Our target is a bacterial glutathione peroxidase, a member of an enzyme family that reduces peroxides.

Target sequence: MSIYSISVQLQDQSFSTLENYSGDVLLIVNTATGCGFTPQYAGLQDLYTTYHSKGFHVLDFPCNQFNEQAPGSDDDINTFCALHYDTTFPRFHKVDVNDENAAPLFTFLKDAKGGLLNDDIKWNFTKFLVNRQGQVIKRYAPQTDPKSIAKDIEALL

We start from a 64-residue minibinder with two helices: QNESEERLEEKMEQVFEVFLEFIESLFEEVMEEEEKGPLTEEKFFEIFMFHMKWFAKFYKEIFR

A model of the two together, with the target as the first chain:
């Protein structure tokens, strides 16, 4: 199965795929606006601003599964992110990333790059780097500073 | 009751899994730094403290 054929839900509730991102480097992140890790939004925005014109995107997937730290609607999430961090990278409809209702995209990502004991996502701000051919290259722990990912992005551009 | 004990066990399991992921990430950063040259005690402490500060932040949030 290609990552580009996987169904994703947009904030207007419609379903699409990642086909539009074929040929680009992607950083796919599960996020939460109520998390103490939200300062990472600034670093993610810096990566997007720096590399977007060279074929790079940050894909933001809000998730409420970790301590219920992404409450509210897509509009609430968008308002928070605009007000506090002025993010401009694509944000999708809120998803589950673990358990029976996990979004197919995250099932695919976890199968490609698992963790030490199991493949489950462990906390907010877990990141997956995808090359221009749709291959999952690396998984980053929640505390990984987005700035430190820049060298890996450059290697794939 | 049994419910409060189960809730604590679930949180401790989560803490353990997150800790292991943090430690793995810490070791990866140490190995990357060693490829650049001999790792100083100052650089190791900087890396270690960065990861521990974020883990402490996570820990406080899971238990409030």
């Amino acid at each position: 199965m290609s990552i580009y054929s996987i169904s994703v839900q947009l904030q207007d509730q419609s379903f699409s795929t990642l086909e539009n991102y074929s040929g680009d480097v992607l950083l796919i992140v599960n996020t939460a606006t109520g998390c103490g890790f939200t300062p990472q939004y600034a670093g993610l925005q810096d990566l997007y601003t720096t590399y977007h014109s060279k074929g790079f995107h940050v894909l933001d997937f809000p998730c409420n599964q970790f301590n219920e730290q992404a409450p509210g609607s897509d509009d609430d999430i968008n308002t928070f992110c605009a007000l506090h961090y002025d993010t401009t990278f694509p944000r999708f409809h809120k998803v589950d990333v673990n358990d029976e209702n996990a979004a197919p995209l995250f099932t695919f990502l976890k199968d490609a790059k698992g963790g030490l004991l199991n493949d489950d996502i462990k906390w907010n701000f877990t990141k997956f780097l995808v090359n221009r051919q749709g291959q999952v290259i690396k998984r980053y722990a929640p505390q990984t500073d987005p700035k430190s990912i820049a060298k890996d992005i450059e290697a794939l551009l | 009751q049994n419910e409060s004990e189960e809730r604590l066990e679930e949180k401790m399991e989560q803490v353990f899994e997150v800790f292991l992921e943090f430690i793995e990430s810490l070791f990866e950063e140490v190995m990357e730094e060693e490829e650049k040259g001999p790792l100083t005690e100052e650089k190791f402490f900087e890396i270690f403290m960065f990861h521990m500060k974020w883990f402490a932040k996570f820990y406080k949030e899971i238990f409030r």

The site is mostly loops. The target presents aromatic side chains at Phe37 and Trp123, greasy ones at Leu116 and Leu117, a stretch running from Ala141 to Asp145, and positive charges at Lys122, Lys138, Arg139 and Lys151. Every structure and binding effect we discuss is computed, and none is measured. Each candidate mutates the binder and is compared with the best version so far, our working design.

## Candidate 1: Phe22 and Lys57

We begin with isoleucine in place of Phe22, on the first helix, and glutamate in place of Lys57, on the second. Phe22 lies against the target's Phe37, Pro142 and Gln143, and Lys57 against its Gly36 and Phe37.

Predicted binding is weaker, so we keep the starting design. Ile22 reaches only Gln143, and Glu57 only Phe37. The smaller isoleucine may leave a gap, though either mutation could be responsible.

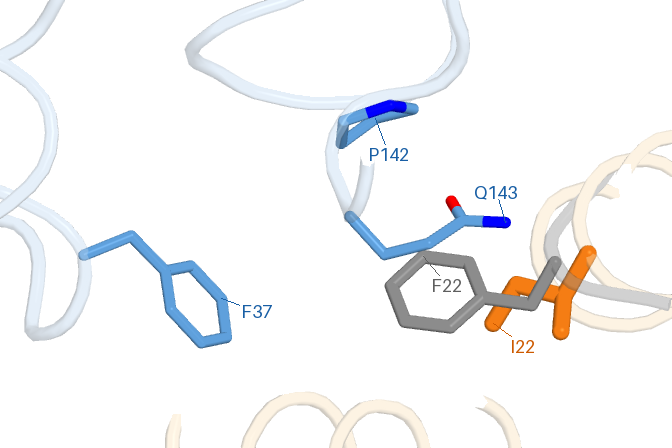
Isoleucine in place of Phe22 near the target's Phe37, Pro142 and Gln143, with the old side chain gray, the new one orange and target residues blue. Each close-up shows one of several predicted models, with close polar atoms joined by dashes; the text counts only contacts that most of the models share.

## Candidate 2: Leu20

Next is isoleucine in place of Leu20, a first-helix residue resting on the target's Leu117.

Predicted affinity is about the same, and leucine stays. Ile20 touches both Leu116 and Leu117, so here one greasy side chain seems able to substitute for another.

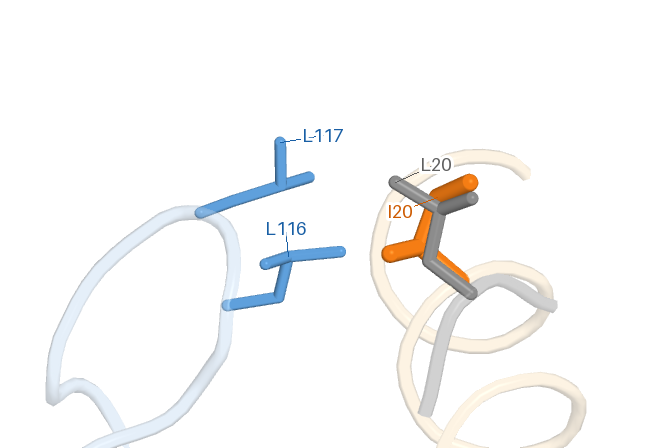
Isoleucine in place of Leu20, beside the target's Leu116 and Leu117.

## Candidate 3: Gln14

Earlier on that helix, we put histidine in place of Gln14, which leans on the target's Trp123.

This candidate is expected to be a stronger binder and becomes the working design. His14 keeps the tryptophan contact and adds a hydrogen bond to the target's backbone at Lys122. A flat ring with polar nitrogens is plausibly well suited to doing both jobs at once.

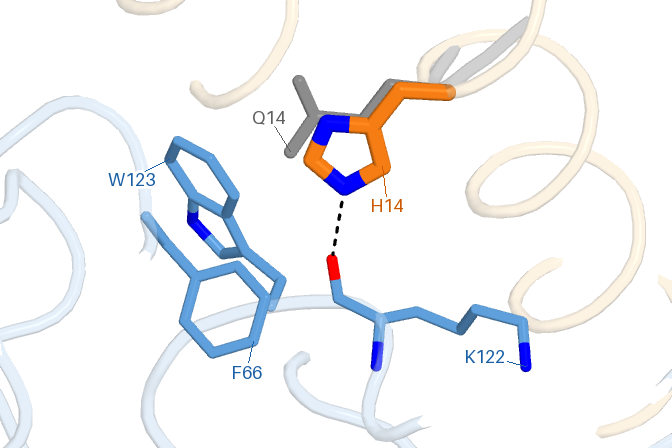
Histidine in place of Gln14, with the target's Phe66, Lys122 and Trp123.

## Candidate 4: Phe22 and Glu24

Now take tyrosine in place of Phe22 and aspartate in place of Glu24. The phenylalanine meets the target's Phe37, Pro142 and Gln143, while the glutamate lies along its Leu116.

Predicted binding is much weaker, and we adopt neither. The model cannot place this binder reliably, so there are no new contacts to read. The added hydroxyl might crowd a snug spot, or aspartate might be too short.

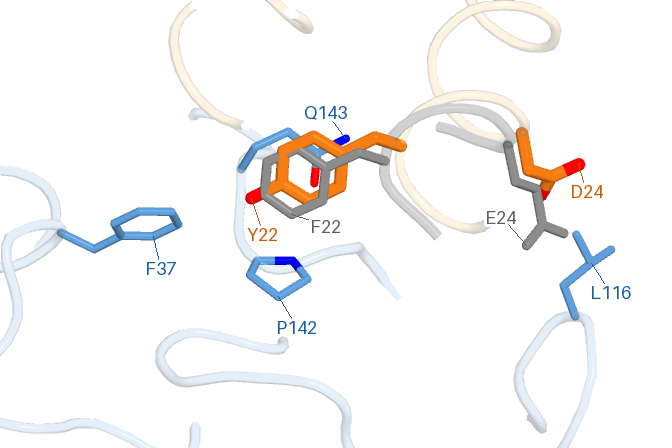
Tyrosine in place of Phe22 and aspartate in place of Glu24, with the target's Phe37, Leu116, Pro142 and Gln143.

## Candidate 5: Ser25

Here we have alanine in place of Ser25, which only grazes the target's Ala141, Gln143 and Thr144.

Predicted affinity holds about level, and we keep serine. Alanine brushes the same residues, suggesting that the hydroxyl contributes little.

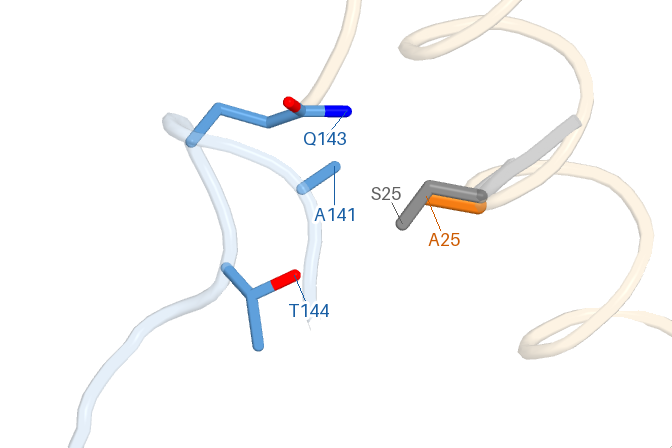
Alanine in place of Ser25, near the target's Ala141, Gln143 and Thr144.

## Candidate 6: Gln1

At the binder's tip, we try serine in place of Gln1, which has no lasting contact with the target.

By the model, binding is about as likely as before, and glutamine stays. Serine also sits clear of the interface, which probably explains the indifference.

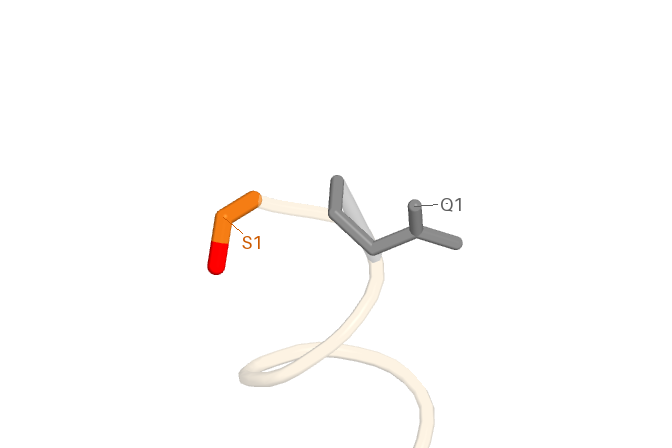
Serine in place of Gln1, with the old binder laid onto the new pose and no target residue close enough to draw.

## Candidate 7: Glu21 and Phe58

This one has serine in place of Glu21 and tyrosine in place of Phe58. Glu21 forms a salt bridge with the target's Arg139 and lies against its Lys122, Ala141 and Pro142. Phe58, on the second helix, meets the target's Phe37 and Trp123.

We expect a much weaker binder from the prediction, and leave it behind. Ser21 loses the salt bridge and only skims its neighbors, while Tyr58 keeps both aromatic partners. That points toward the lost glutamate, although the tyrosine hydroxyl could also cost something.

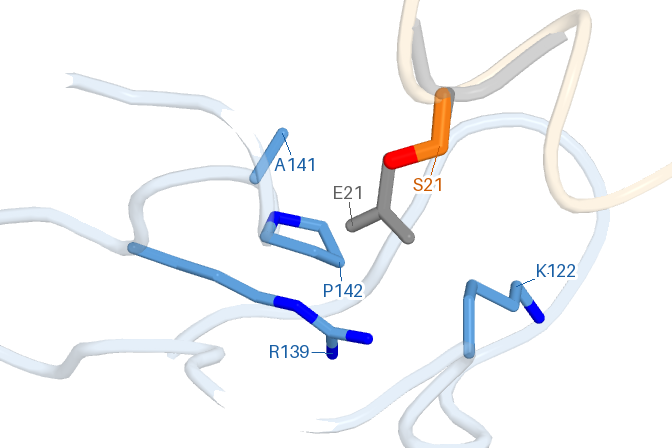
Serine in place of Glu21, with the target's Lys122, Arg139, Ala141 and Pro142.

## Candidate 8: Phe22 and Phe50

Consider asparagine in place of Phe22 and threonine in place of Phe50. Phe22 sits against the target's Phe37, Pro142 and Gln143; Phe50, on the second helix, just brushes its Gln143 and Asp145.

Predicted affinity is lower, and the working design stands. Asn22 hydrogen-bonds to Gln143 but gives up Phe37 and Pro142. Thr50 makes no steady contact, and the binder's His51 lets go of Gln143. The polar bond apparently cannot repay these combined losses.

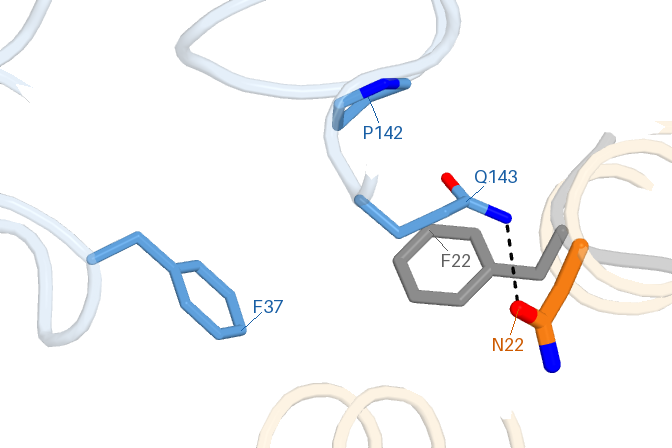
Asparagine in place of Phe22, with the target's Phe37, Pro142 and Gln143.

## Candidate 9: His14

We now put asparagine in place of His14, whose partners are the target's Trp123 and the backbone of Lys122.

This candidate is far less likely to bind, by the model, which finds no dependable pose. Histidine stays. Asparagine can form hydrogen bonds, but it is shorter than glutamine and lacks histidine's ring, so it may fall short of these partners.

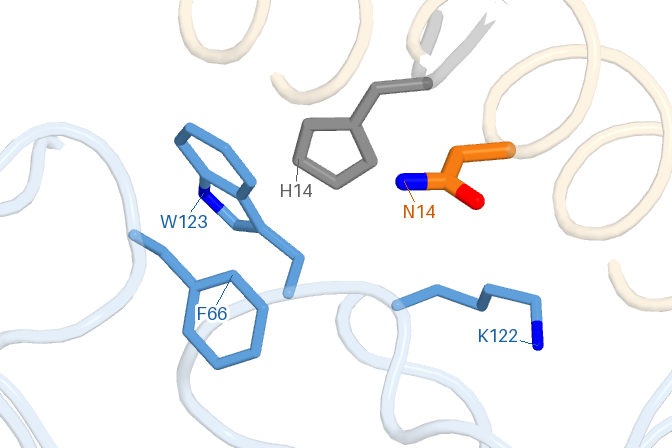
Asparagine in place of His14, with the target's Phe66, Lys122 and Trp123.

## Candidate 10: Phe58 and Glu61

On the second helix, we try alanine in place of Phe58 and isoleucine in place of Glu61. Phe58 touches the target's Phe37 and Trp123, and Glu61 makes hydrogen bonds with its Gly36, Asn67 and Gln69.

Predicted binding is far weaker, so both are dropped. No trustworthy arrangement emerges. Alanine removes an aromatic ring and isoleucine removes a hydrogen-bonding side chain, and either loss might be enough.

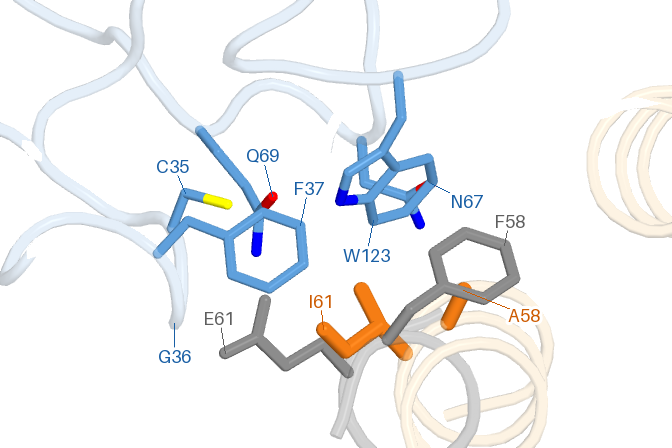
Alanine in place of Phe58 and isoleucine in place of Glu61, with the target's Cys35, Gly36, Phe37, Asn67, Gln69 and Trp123.

## Candidate 11: Phe22 and Glu61

Next come histidine in place of Phe22 and tyrosine in place of Glu61. These positions serve separate patches of the target: Phe37, Pro142 and Gln143 for the first, and Gly36, Asn67 and Gln69 for the second.

Predicted affinity is much lower, the pose is uncertain, and we keep the working design. Histidine may be too polar for its surroundings, or tyrosine a poor replacement for a carboxylate that accepts hydrogen bonds.

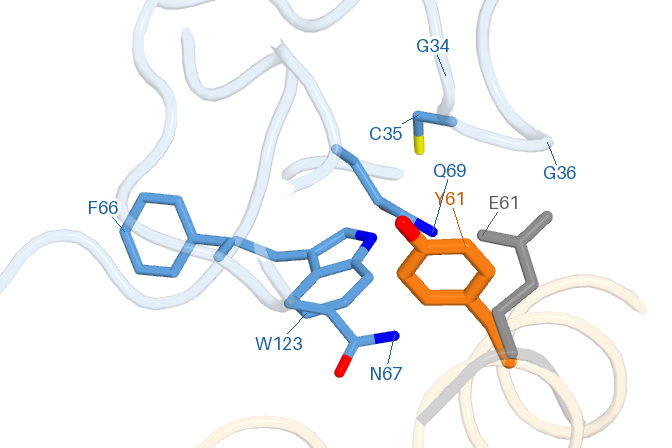
Tyrosine in place of Glu61, laid onto the earlier design's pose, with target residues including Gly36, Asn67 and Gln69.

## Candidate 12: Glu21 and Ser25

Here is lysine in place of Glu21, with threonine in place of Ser25. Glu21 pairs with the target's Arg139, and Ser25 lightly touches its Ala141, Gln143 and Thr144.

The candidate is expected to be a far weaker binder, and we discard it. The model settles on no reliable complex. Repulsion is a reasonable guess, since lysine brings a positive charge toward the target's Arg139 and Lys122, but threonine's share is unknown.

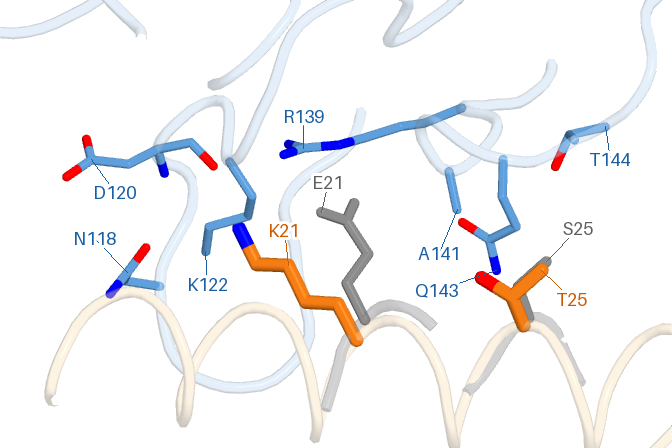
Lysine in place of Glu21 and threonine in place of Ser25, laid onto the earlier design's pose, with target residues including Lys122, Arg139 and Gln143.

## Candidate 13: Ile62

Near the end of the second helix, we put leucine in place of Ile62, which rests against the target's Trp123.

Predicted binding is essentially unchanged, and isoleucine remains. Leu62 makes the same contact, so greasy bulk may matter more here than exact shape.

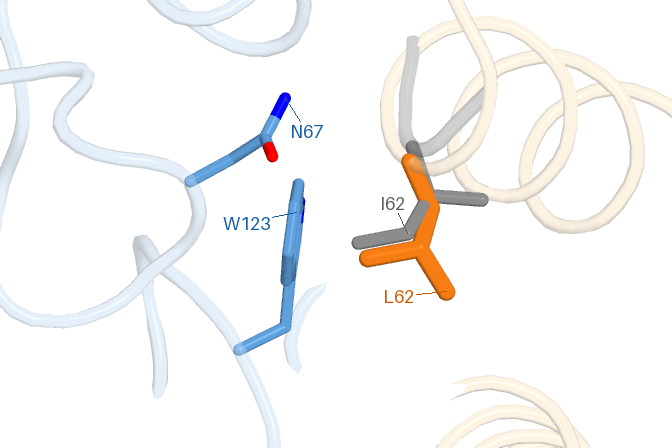
Leucine in place of Ile62, with the target's Asn67 and Trp123.

## Candidate 14: Phe58

A turn back along the helix, we try leucine in place of Phe58, the neighbor of the target's Phe37 and Trp123.

Predicted affinity is far lower, and phenylalanine stays. Leu58 still touches both rings, but the binder's Phe22 loses Phe37 and Pro142, and its Glu21 loses Pro142. This single mutation suggests that the ring at 58 helps seat the first helix too.

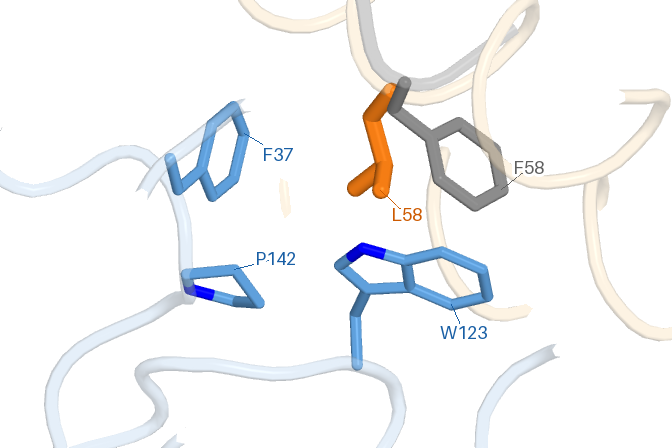
Leucine in place of Phe58, with the target's Phe37, Trp123 and Pro142.

## Candidate 15: Leu20

We return to isoleucine in place of Leu20, which touches the target's Leu117, now with His14 in the binder.

Predicted binding is much weaker, and we retain leucine. Ile20 again meets Leu116 and Leu117, while the binder's Glu21 slips off the target's Pro142. The contacts hardly explain so large a drop. The earlier neutral result may depend on the surrounding sequence, or the prediction itself may vary.

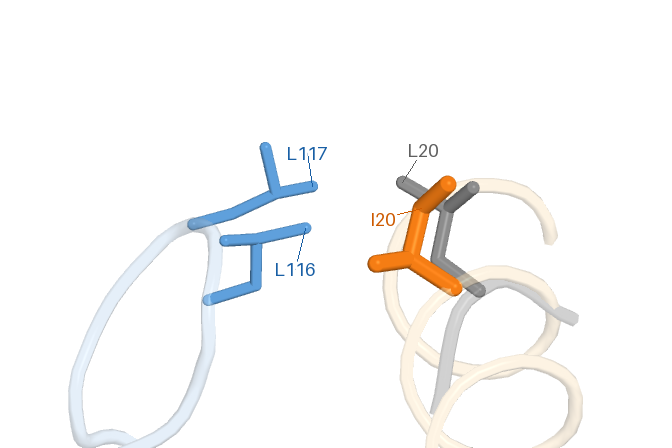
Isoleucine in place of Leu20, shown with the target's Leu116 and Leu117.

## Candidate 16: Met49 and Lys57

Both mutations here are on the second helix: asparagine in place of Met49 and valine in place of Lys57. Met49 has no steady target partner, while Lys57 lies against the target's Gly36 and Phe37.

By the model, this candidate is more likely to bind, and we carry both mutations forward. Asn49 remains clear of the target, and Val57 keeps lysine's partners. A compact, uncharged side chain may suit that nonpolar surface, but the contacts do not reveal which mutation helps.

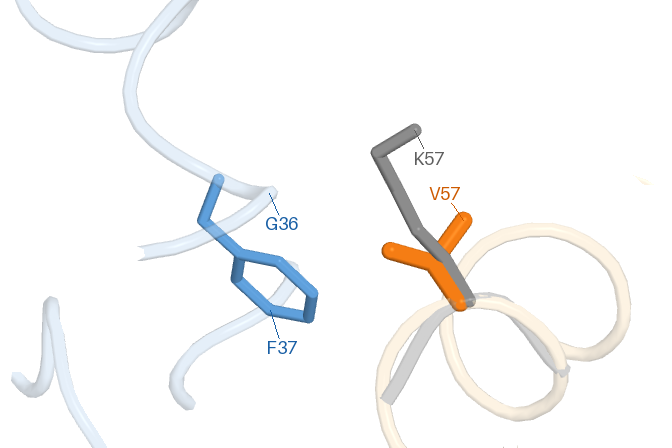
Valine in place of Lys57, with the target's Gly36 and Phe37.

## Candidate 17: Leu20

Now we put lysine in place of Leu20, which in the current working design touches the target's Leu116 and Leu117.

Predicted affinity is lower, so leucine stays. Lys20 reaches both residues, presumably through its hydrocarbon stem, but its charged tip is probably a poor match for a greasy patch.

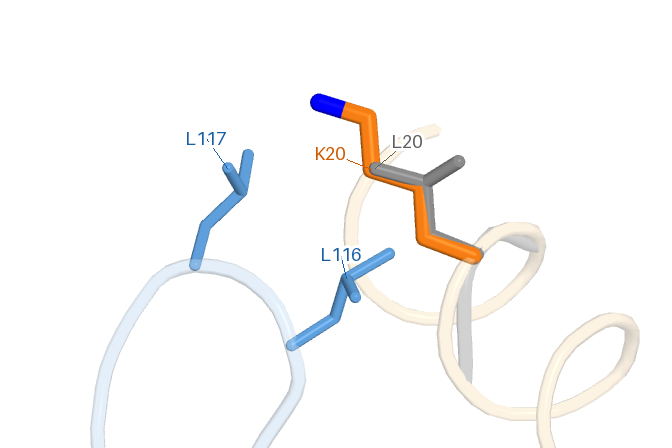
Lysine in place of Leu20, beside the target's Leu116 and Leu117.

## Candidate 18: Phe16 and Glu32

On the first helix, we try tyrosine in place of Phe16 and tryptophan in place of Glu32. Phe16 contacts the target's Leu117, and Glu32 forms salt bridges with its Lys138 and Lys151.

This is expected to be a weaker binder, and neither mutation is kept. Tyr16 loses its steady hold on Leu117. Trp32 lies against Lys151 but cannot pair charges with either lysine. Both losses could contribute.

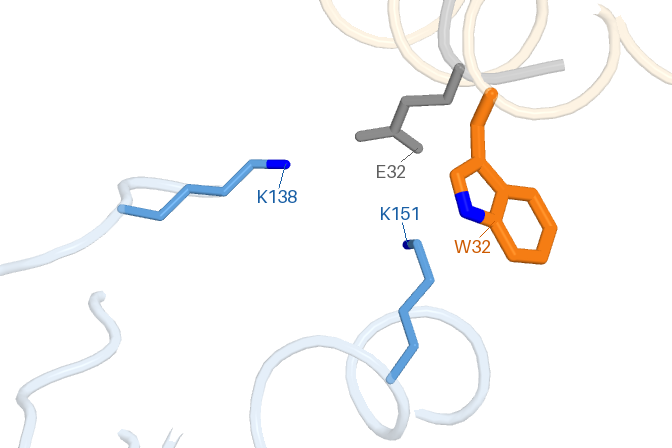
Tryptophan in place of Glu32, with the target's Lys138 and Lys151.

## Candidate 19: Val18 and Phe50

Here we take threonine in place of Val18 and tyrosine in place of Phe50. Val18 touches the target's Lys122, and Phe50 now rests against its Asp145.

Predicted binding is stronger, and both mutations join the working design. Thr18 keeps the Lys122 contact. Tyr50 lies against Gln143 and hydrogen-bonds to the target's backbone at Gln143 and Asp145. Its hydroxyl is an appealing explanation, though we cannot separate that from threonine's effect.

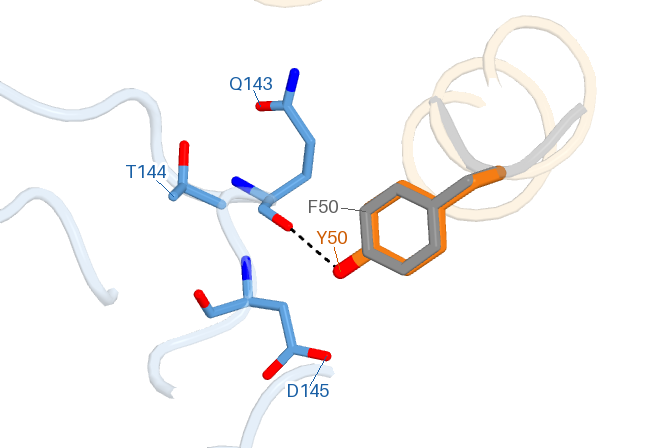
Tyrosine in place of Phe50, with the target's Gln143, Thr144 and Asp145.

## What the target wants

The best design overall carries His14, Thr18, Asn49, Tyr50 and Val57. It has a confidently modelled interface and is expected to be a much stronger binder than the start.

Final sequence: QNESEERLEEKMEHVFETFLEFIESLFEEVMEEEEKGPLTEEKFFEIFNYHMKWFAVFYKEIFR

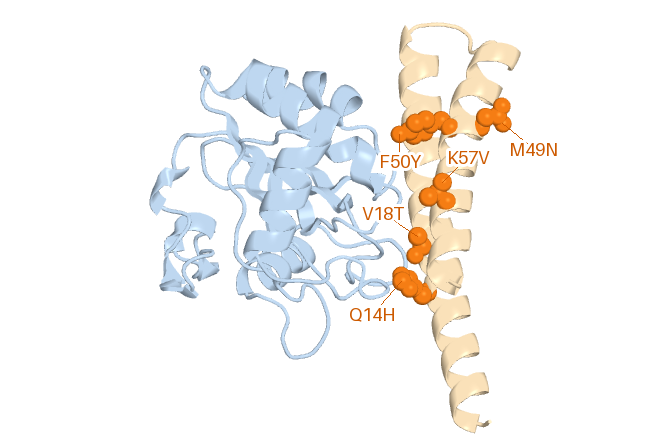
The whole final complex, with the target pale blue, the binder pale orange and side chains that differ from the start as orange spheres.

The predictions favor an aromatic core, with the binder's Phe22, Trp54 and Phe58 gathered around the target's Phe37. The evidence is most direct at 58, where even leucine is costly; every replacement at 22 fares worse, but always alongside another mutation. The target's Trp123 is best served by Phe58, histidine at 14, and isoleucine or leucine at 62. Its Leu117 favors the binder's nonpolar Phe16 and Leu20.

Around that core, the predictions favor glutamates at 21 and 32 facing the target's positive charges, and at 61 for hydrogen bonds to its loops. The binder's Glu28 also pairs with the target's Lys138 in the final model. Tyrosine at 50, reaching the target's backbone, and valine at 57 are favored, each as part of a pair of mutations.

By these predictions, we should avoid shrinking the core rings, removing or reversing those acidic charges, putting asparagine at 14, and putting lysine at 20, where even isoleucine is risky.